# Substitutions in a minibinder against a bacterial glutathione transferase

The target was a bacterial glutathione transferase.

Target sequence: MTSTPLHLYVDAQFVSPFAMSAFVALREKALPFELSTVDLGNKAQHAPEYAAASLTSRVPTLVHDGFSLSESSAITEYLDEAFPGTPLYPQFLQQRARARQIQAWLRTDLMPIRQERSSETMFYDATSAPLSAPAQQAAEKLFTIADKLLPAGALTLFDAGASPTLILRSC

Starting binder: MRWFRRIRKAFTSPLALELLFDMYAAFKDGDGLKDFDDDEDEEEAAELFAEYLKEAKEFERENKRRRR

Predicted complex (target, then binder):
């Protein structure tokens, strides 16, 4: 597995946060890879050749030695397990579980924000429309949870009252 | 409150980029979320994602030059 080329498919405008995380993961692992863009604005993800390469017809999609894998979190976990080098996920069990929890959570509760502030809007429009009430509620939840993850001061998040656990040692 | 910078410093996983993007989307151009909106966070977010975009586009150009 580790000796064959990698190929990553991303959005043509390079603004999908999911494609971004897969791209950065490959770069942080210092892995050589080929890159292809998919023009989502022209629905290229539905073209027959892409549907054959990507099980879900979504970006990002990684191909490694004929094995194709979509979903950014699956890709980054795969890269972390398949290749040596810089770890992409925390090593300790509960920290790693928290990372997985966050990845899953943002794909559900935060979708109203992304539906109203698309990747193209975020990077290529000068002005964004105000968020609707549902998107504002999602944003408030995002910051409430972020605050719980990081009590006052970045260094103190690892001191959050746990007994002598490996989580605290990440501080 | 400097949530963006704090999250950026606290997480070393590519996961942080997806969460940071959602934070940026939540407060970009928005006066309506003033408790969470910070001009320095918005500027830092814009700089981070602009740097990513520059690197990704340069990588694509280099990758195209190497194709058979």
């Amino acid at each position: 597995m580790t000796s064959t080329p990698l190929h990553l498919y991303v959005d043509a405008q390079f603004v999908s946060p999911f494609a971004m995380s897969a791209f950065v993961a490959l770069r942080e692992k210092a892995l050589p890879f080929e890159l292809s863009t998919v023009d989502l604005g022209n629905k290229a993800q539905h073209a027959p050749e892409y549907a054959a390469a990507s099980l879900t017809s979504r970006v990002p999609t990684l191909v490694h030695d004929g094995f194709s894998l979509s979903e950014s979190s699956a890709i980054t976990e795969y890269l972390d397990e398949a290749f040596p080098g810089t770890p992409l996920y925390p090593q300790f069990l509960q920290q790693r579980a928290r990372a997985r929890q966050i990845q899953a959570w943002l794909r559900t509760d935060l979708m109203p924000i992304r539906q109203e502030r698309s990747s193209e809007t975020m990077f290529y429009d000068a002005t964004s429309a105000p968020l609707s009430a549902p998107a504002q509620q999602a944003a408030e939840k995002l910051f409430t949870i972020a605050d719980k993850l990081l009590p006052a001061g970045a260094l103190t998040l690892f001191d959050a009252g746990a007994s002598p656990t490996l989580i605290l040692r990440s501080c | 409150m400097r949530w963006f910078r704090r999250i950026r410093k606290a997480f070393t996983s590519p996961l942080a980029l997806e969460l940071l993007f959602d934070m940026y989307a939540a407060f970009k151009d928005g006066d309506g979320l003033k408790d969470f909106d910070d001009d320095e966070d918005e500027e830092e977010a814009a700089e981070l994602f602009a740097e990513y975009l520059k690197e990704a586009k340069e990588f694509e150009r280099e990758n195209k030059r190497r194709r058979r």

All structures and binding effects here were computed, not measured, and may be mistaken.

## 1. Asp22→Leu, Glu60→Asp

In the binder's second helix, Asp22 touched target Leu110 and formed a salt bridge with Arg114. In its third, Glu60 lay against target Phe14.

Predicted binding was essentially unchanged, so the starting binder remained the current lead. Leu22 traded the bridge for contact with target Leu106, Leu110 and Arg114, perhaps an even exchange. Asp60 also reached target Leu35.

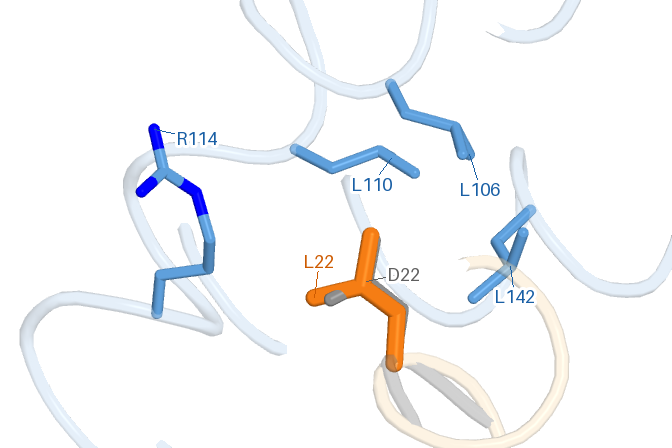
Asp22→Leu beside target Leu106, Leu110 and Arg114, with the old side chain gray, the new one orange and target residues blue. Dashes in these pictures mark polar contacts in a single prediction; the text goes by what most predictions agree on, which may be fewer bonds.

## 2. Ile7→Val, Phe21→Gln

Binder Ile7, in the first helix, rested on target Leu150. Binder Phe21, in the second, met target Pro17, Ser119, Met122 and Phe123.

Neither substitution was kept, as predicted binding hardly moved. Val7 only grazed target Leu150. Gln21 hydrogen-bonded to target Arg114 and the Pro17 backbone, possibly offsetting the lost aromatic packing.

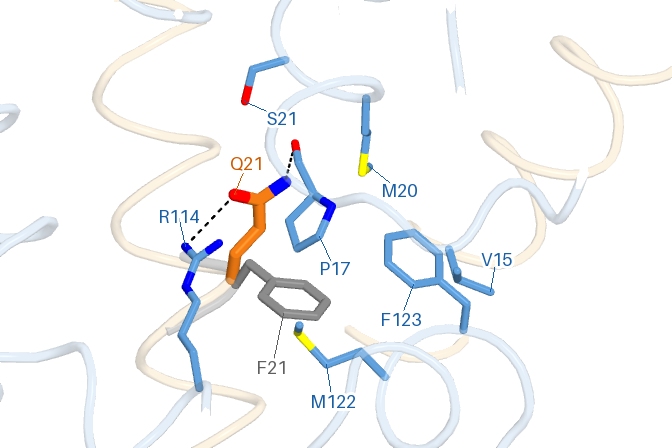
Phe21→Gln among target Pro17, Arg114, Met122 and Phe123.

## 3. Phe21→His, Ala56→Met

Binder Phe21, lying by target Pro17 and Met122, changed alongside third-helix Ala56, which touched target Phe14 and Phe23.

This design was predicted to improve binding and became the current lead. His21 still packed against target Pro17 and Met122 while hydrogen-bonding to Ser119. Met56 extended to target Val10 and Met20, plausibly filling hydrophobic space that alanine left empty. Either substitution could have supplied the gain.

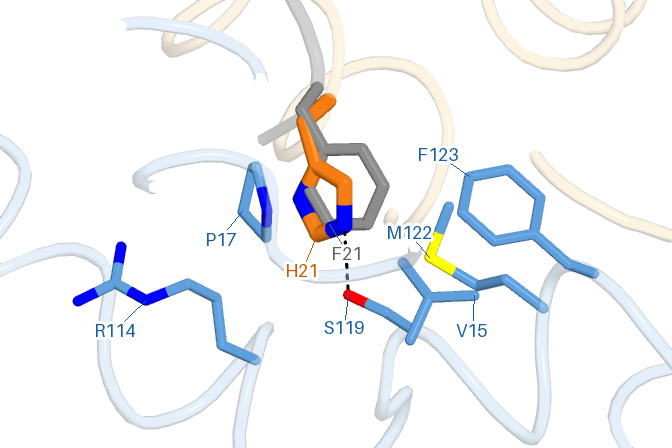
Phe21→His with target Pro17, Ser119, Met122 and Phe123.

## 4. Trp3→Met, Leu15→Ser

In the current lead, first-helix Trp3 leaned on target Phe143, and second-helix Leu15 on target Ala99 and Gln103.

The pair made no clear difference to predicted binding and was dropped. Met3 spanned target Phe143, Ala146 and Asp147, while Ser15 touched target Ile102 and Gln103. Neither original side chain seemed essential.

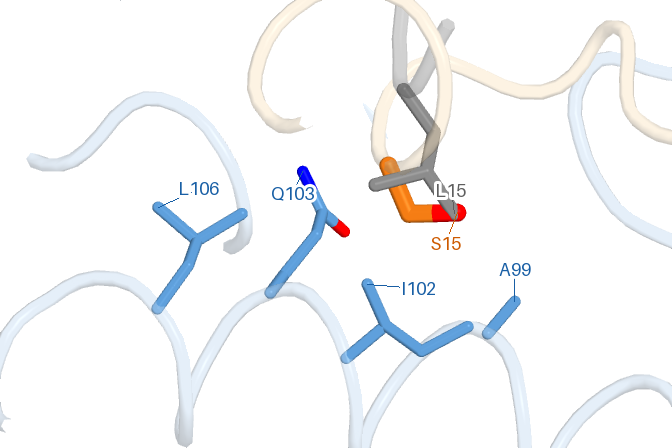
Leu15→Ser near target Ala99, Ile102 and Gln103.

## 5. Glu18→Trp, Phe49→Val

Binder Glu18, in the second helix, hydrogen-bonded to target Ser21, Ser72 and Gln103 and paired with Arg107. Third-helix Phe49 covered target Met20 and Phe123.

Together, the substitutions were predicted to impair binding severely and were discarded. Trp18 kept the hydrogen bond to target Ser21 but lost the other polar links, and Val49 no longer reached target Met20. A bulky ring in a polar site, thinner hydrophobic packing, or both could have been responsible.

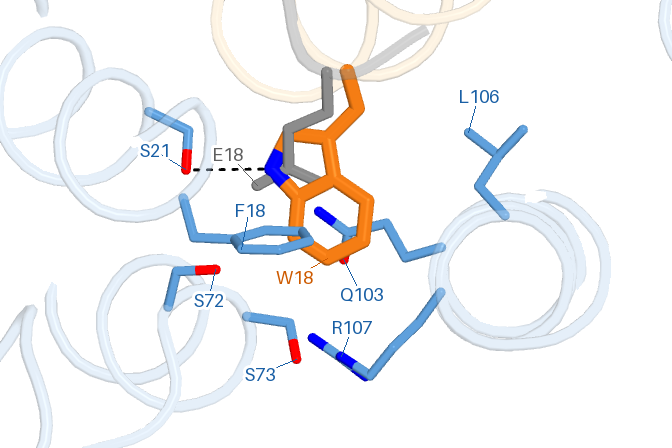
Glu18→Trp amid target Ser21, Ser72, Gln103 and Arg107.

## 6. Lys9→Ala, Glu18→Gln

Binder Lys9, in the first helix, had no stable partner. Binder Glu18 held its hydrogen bonds and its salt bridge to target Arg107.

Predicted binding stayed level, and the current lead stood. Ala9 brushed target Leu155 and Thr156. Gln18 lost the bridge but still hydrogen-bonded to target Ser21 and Ser72, suggesting that size and polarity mattered more here than charge.

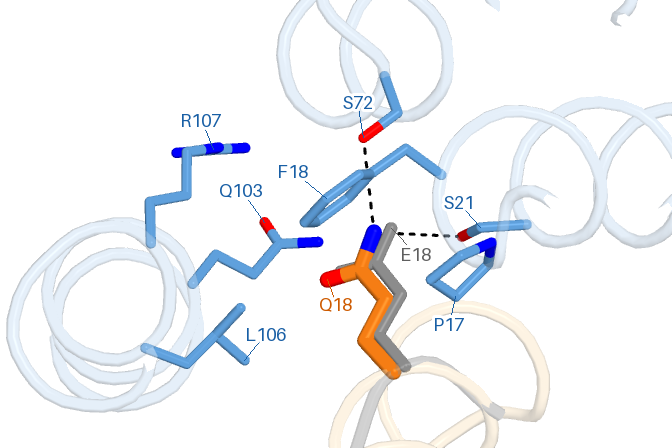
Glu18→Gln beside target Ser21, Ser72 and Arg107.

## 7. Trp3→Ile, Arg6→Tyr, Phe11→Asp, His21→Ser

Binder Trp3 touched target Phe143, and Arg6 bonded to target Asp147 and the Leu150 backbone. The binder's loop residue Phe11 met target Ile102, while His21 engaged target Pro17, Ser119 and Met122.

Predicted binding fell sharply, and all four were rejected. Ile3 made only faint contact, Tyr6 lost arginine's bonds, and Ser21 retained just target Pro17. Asp11 hydrogen-bonded to the target Leu157 backbone but put a charge in greasy surroundings. That charge and the small side chain at 21 were plausible causes, though neither was isolated.

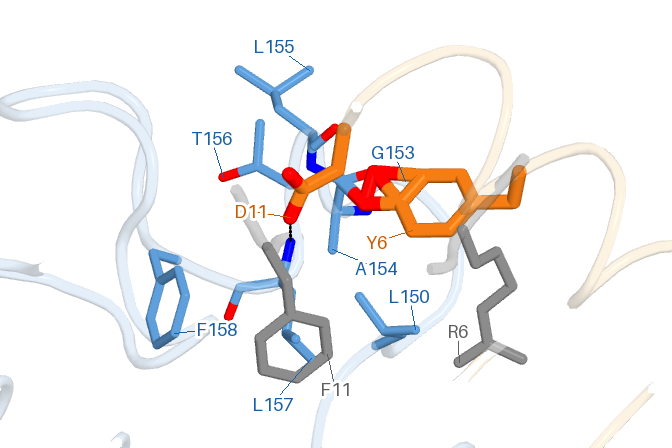
Arg6→Tyr and Phe11→Asp along target Leu150, Leu155, Thr156 and Leu157.

## 8. Pro14→Gly, Lys57→Gly

Near the start of the binder's second helix, Pro14 nestled among target Ser21, Val24, Ala25 and Thr76. Third-helix Lys57 lay on target Phe14.

The glycines were predicted to impair binding greatly and were not retained. Gly14 kept only a backbone hydrogen bond to target Ser21, and Gly57 scarcely reached target Phe14. Besides removing packing, glycine probably loosened the helices.

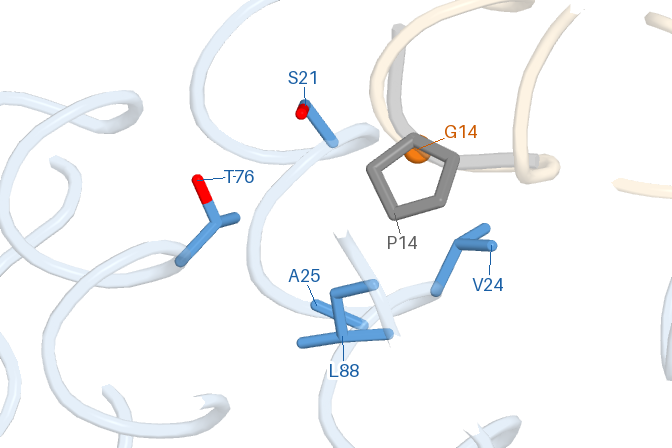
Pro14→Gly facing target Ser21, Val24, Ala25 and Thr76.

## 9. Leu17→Met, Tyr24→Ile, Lys28→Arg, Leu33→Val

In the binder's second helix, Leu17 contacted target Pro17 and Met20, and Tyr24 target Met122 and Phe123. In the following loop, Lys28 touched target Met122, and Leu33 target Gln136 and Ala139.

A large predicted loss of binding ruled this design out. Met17 slipped off target Pro17, Ile24 lost target Phe123, and Val33 had no lasting contact. Arg28 added hydrogen bonds to target Arg117 and Thr121, apparently too little compensation for the weaker packing.

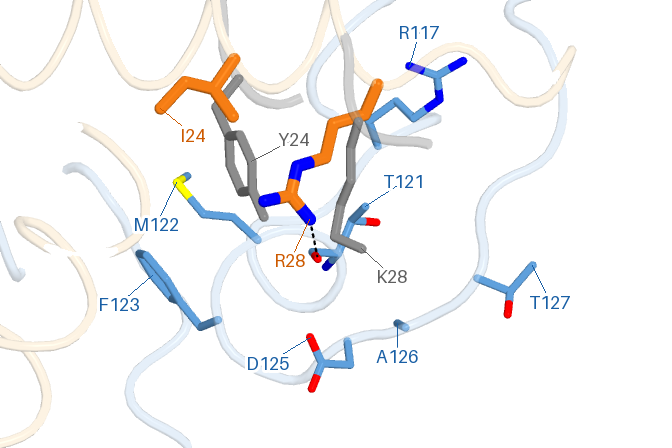
Lys28→Arg and Tyr24→Ile near target Arg117, Thr121, Met122 and Phe123.

## 10. Ala10→Val, Tyr24→Phe

Binder Ala10, closing the first helix, sat against target Leu150, while Tyr24 spanned target Met122 and Phe123.

These modest substitutions were predicted to impair binding heavily, leaving the current lead in place. Val10 added target Phe158, and Phe24 lost target Phe123. The contacts did not explain so large an effect, although branched valine may have crowded its site or strained the helix.

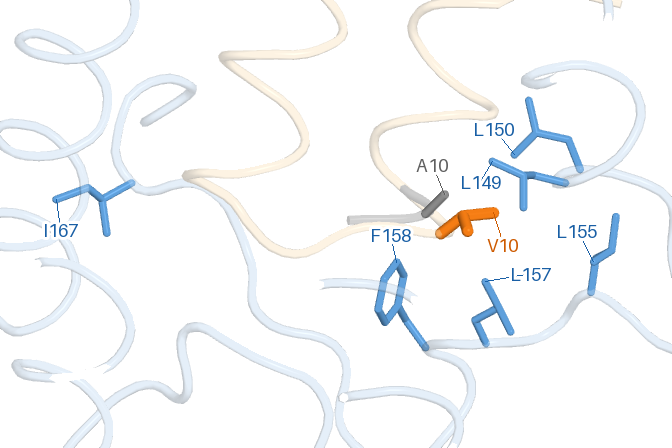
Ala10→Val beside target Leu150, Leu157 and Phe158.

## 11. Trp3→Arg, Phe27→Ile, Phe36→Leu, Lys57→Glu

Binder Trp3, second-helix Phe27 and loop residue Phe36 all converged on target Phe143. Binder Lys57 touched target Phe14.

The set was neutral for predicted binding and was left behind. Each replacement kept that partner, and Arg3 added a salt bridge to target Asp147. Target Phe143 apparently did not require aromatic neighbors, and binder position 57 tolerated reversed charge.

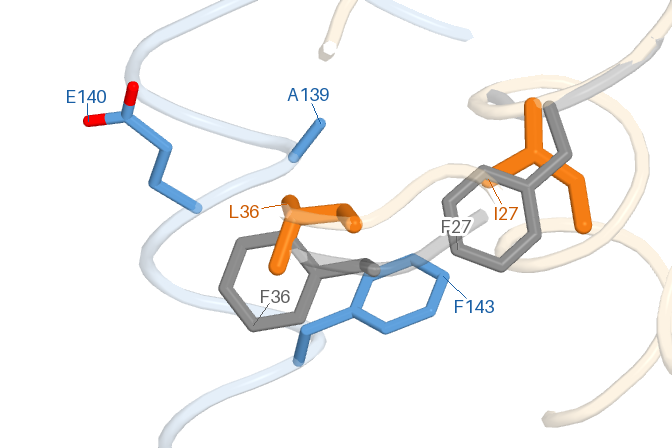
Phe36→Leu and Phe27→Ile around target Glu140 and Phe143.

## 12. Arg6→Asn, Tyr52→Trp

Binder Arg6 paired with target Asp147 and hydrogen-bonded to the Leu150 backbone. Third-helix Tyr52 rested on target Met20 and Val24.

No real change in binding was predicted, so neither was adopted. Asn6 lost both polar links, while Trp52 spread onto target Phe23 and Arg27. The effects may have cancelled, or both may have been small.

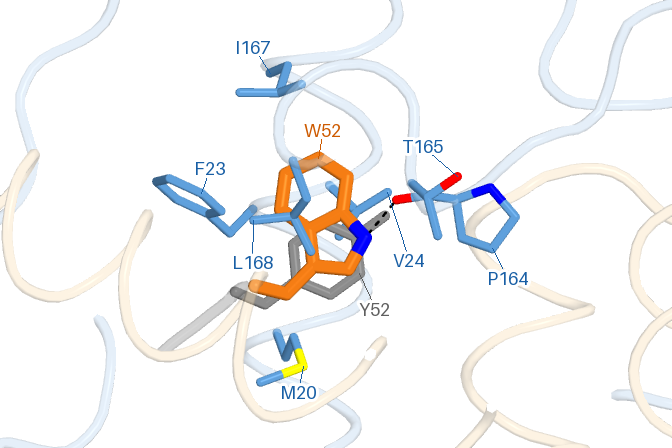
Tyr52→Trp against target Met20, Phe23 and Val24.

## 13. Ile7→Phe, Arg8→Trp

Binder Ile7 touched target Leu150, whereas its neighbor Arg8 had no consistent partner.

The aromatic pair was predicted to impair binding and was set aside. Phe7 added target Ala146, and Trp8 reached target Leu168 and Arg169. However, binder Ser13 and Leu19 lost contacts, so the extra bulk may have disturbed the fit nearby.

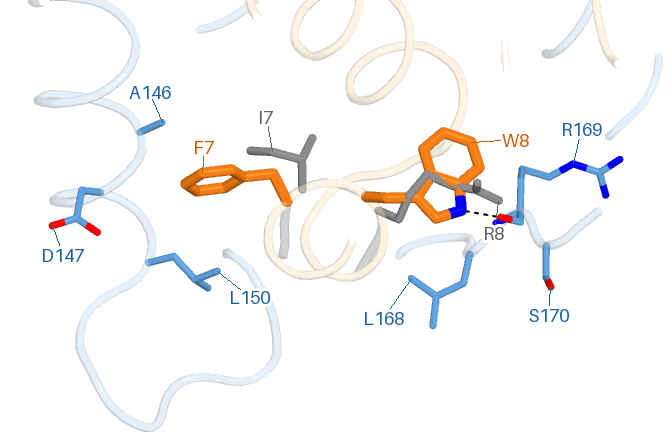
Ile7→Phe and Arg8→Trp with target Ala146, Leu150, Leu168 and Arg169.

## 14. Ile7→Asp, Asp31→Glu, Leu33→Gln, Phe59→Tyr

Binder Ile7 met target Leu150. In the binder's second loop, Asp31 bonded to target Arg117 and the Leu131 backbone, and Leu33 touched target Gln136 and Ala139. Third-helix Phe59 sat among target Phe23, Arg27, Phe33 and Leu35.

Predicted binding weakened, and the current lead was retained. The binder shifted on the target, with Asp7 and Glu31 disengaged and Gln33 nearly so. Tyr59 gained a hydrogen bond to the target Phe33 backbone, which seemingly could not offset those losses.

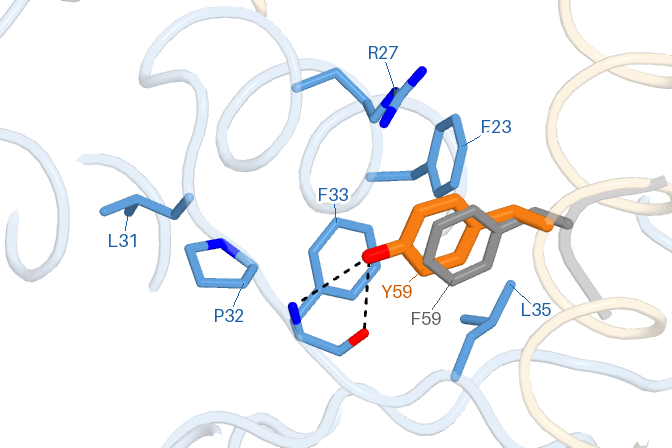
Phe59→Tyr among target Phe23, Arg27, Phe33 and Leu35.

## 15. Pro14→Leu, His21→Val, Ala26→Val, Arg66→Tyr

Binder Pro14 fitted against target Ser21, Val24, Ala25 and Thr76, and His21 against target Pro17, Ser119 and Met122. Binder Ala26 lightly touched target Ile113 and its surroundings, while Arg66 grazed target Phe33.

This combination, predicted to impair binding, was not carried forward. Leu14 lost target Val24 and Ala25, and Val21 touched only target Met20. Val26 packed more firmly, but Tyr66 found no partner. Poorer fit at 14 or 21 was the likeliest explanation.

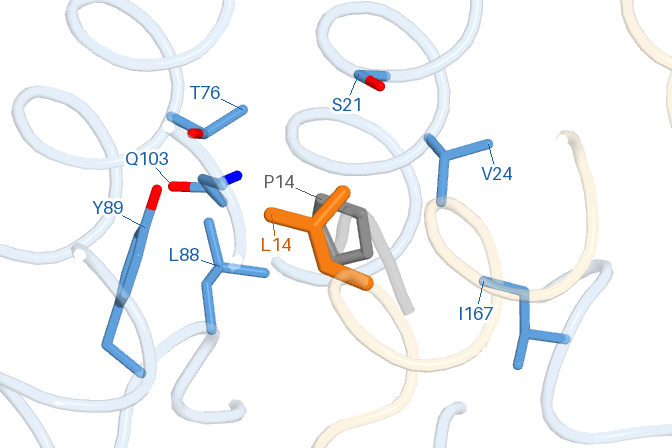
Pro14→Leu near target Ser21, Val24 and Thr76.

## 16. Leu17→Phe, Phe59→His

Binder Leu17 lay on target Pro17 and Met20, and Phe59 on the patch around target Phe23 and Arg27.

The prediction was for weaker binding, so both were dropped. Phe17 moved to target Val24, and binder Pro14 lost its hold on target Ser21, hinting at crowding. His59 hydrogen-bonded to the target Phe33 backbone but lost Arg27.

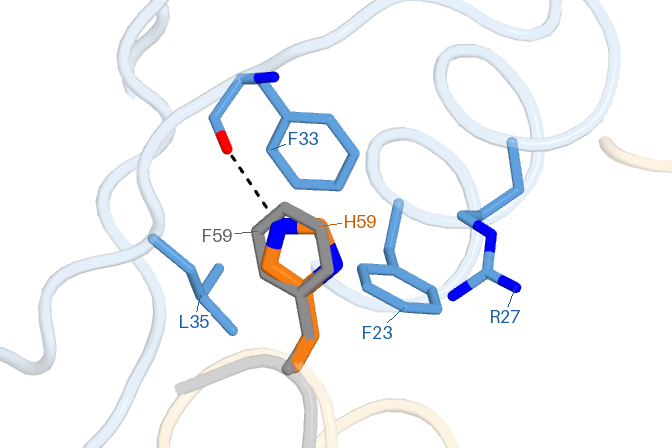
Phe59→His beside target Phe23, Arg27, Phe33 and Leu35.

## 17. Leu15→Gln, Tyr24→Asn

Binder Leu15 contacted target Ala99 and Gln103, while Tyr24 covered target Met122 and Phe123.

The substitutions were predicted to impair binding and went no further. Gln15 hydrogen-bonded to the target Leu88 backbone, but Asn24 barely reached target Met122. Since serine had been tolerated at 15, losing the tyrosine seemed the likelier cause.

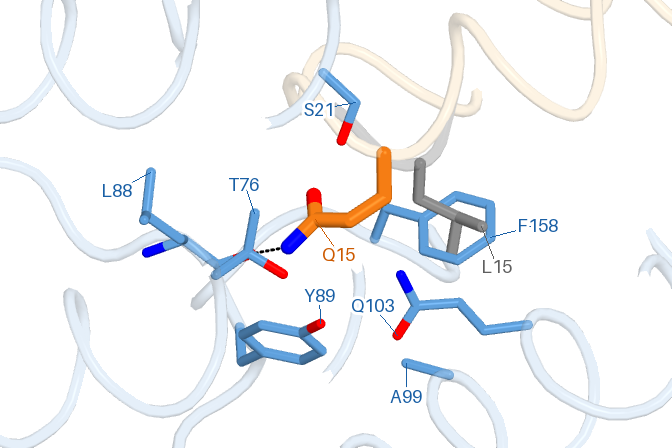
Leu15→Gln with target Leu88, Tyr89, Gln103 and Phe158.

## 18. Leu15→Met, Phe27→Gln

Binder Leu15 faced target Ala99 and Gln103, and Phe27 leaned on target Phe143.

Predicted binding held steady, as did the current lead. Met15 added target Tyr89 and Phe158, while Gln27 still touched target Phe143. Both positions appeared permissive.

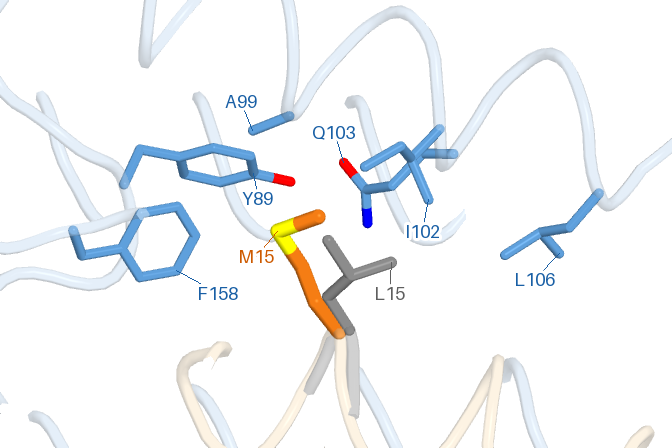
Leu15→Met among target Tyr89, Ala99, Gln103 and Phe158.

## 19. Phe11→Ala, Thr12→Pro, Phe27→Leu, Phe36→Tyr

In the binder's first loop, Phe11 met target Ile102, and Thr12 touched target Leu88 and Phe158, hydrogen-bonding to the Leu88 backbone. Binder Phe27 and Phe36 flanked target Phe143.

Predicted to improve binding, this design became the current lead. Ala11 settled against target Leu157 and Phe158. Pro12 lost the hydrogen bond but kept its packing, perhaps stiffening the loop. Leu27 and Tyr36 stayed on target Phe143, with tyrosine's hydroxyl adding a hydrogen bond to Asp147. No single substitution could be credited.

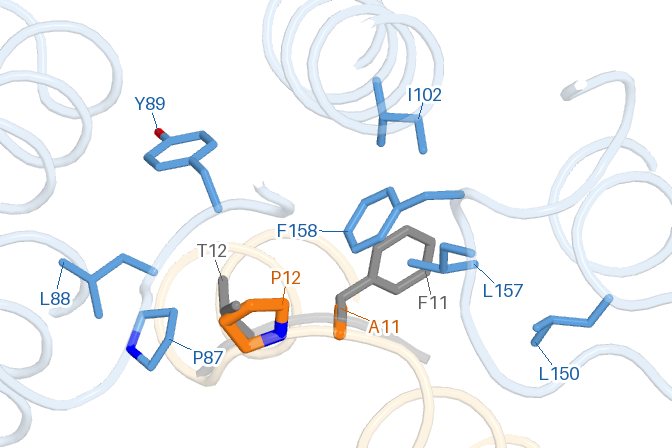
Thr12→Pro and Phe11→Ala near target Leu88, Ile102, Leu157 and Phe158.

## The final binder and what the predictions favored

Design 19 was the best overall, with a confidently modelled interface and far better predicted binding than the start. It carried Phe11→Ala, Thr12→Pro, Phe21→His, Phe27→Leu, Phe36→Tyr and Ala56→Met.

Final binder: MRWFRRIRKAAPSPLALELLHDMYAALKDGDGLKDYDDDEDEEEAAELFAEYLKEMKEFERENKRRRR

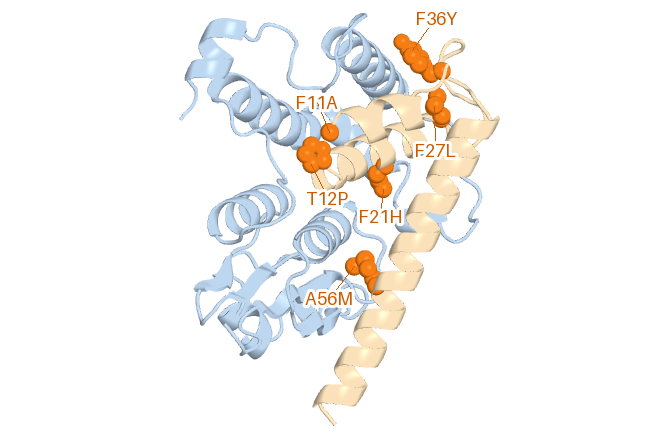
The final complex, with the target pale blue, the binder pale orange and side chains differing from the start as orange spheres.

Because substitutions always came in groups, individual preferences remained inferences. In the binder's second helix, the predictions favored Pro14 against target Val24 and Ala25, Leu17 on target Met20, and Tyr24 across target Met122 and Phe123. Every design replacing one of these had weaker predicted binding. Position 18 suited glutamate or glutamine, able to hydrogen-bond to target Ser21 and Ser72. Position 21 suited a medium or large side chain that reached target Pro17, with histidine also bonding to Ser119.

In the binder's third helix, the predictions favored hydrophobic Phe49, Met56 and Phe59 over the surface formed by target Phe14, Met20, Phe23 and Phe123. Compact Ala10, Ala11 and Pro12 suited the region around target Leu157 and Phe158, and Tyr36 suited target Phe143 and Asp147. Binder positions 3, 15 and 27 accepted varied chemistry.

The predictions argued against glycine in the contacting helices, aspartate facing hydrophobic surfaces, small side chains at 21, and extra bulk at 7, 10, 17 or 18. Added contacts brought no predicted benefit when the central packing was lost along the way.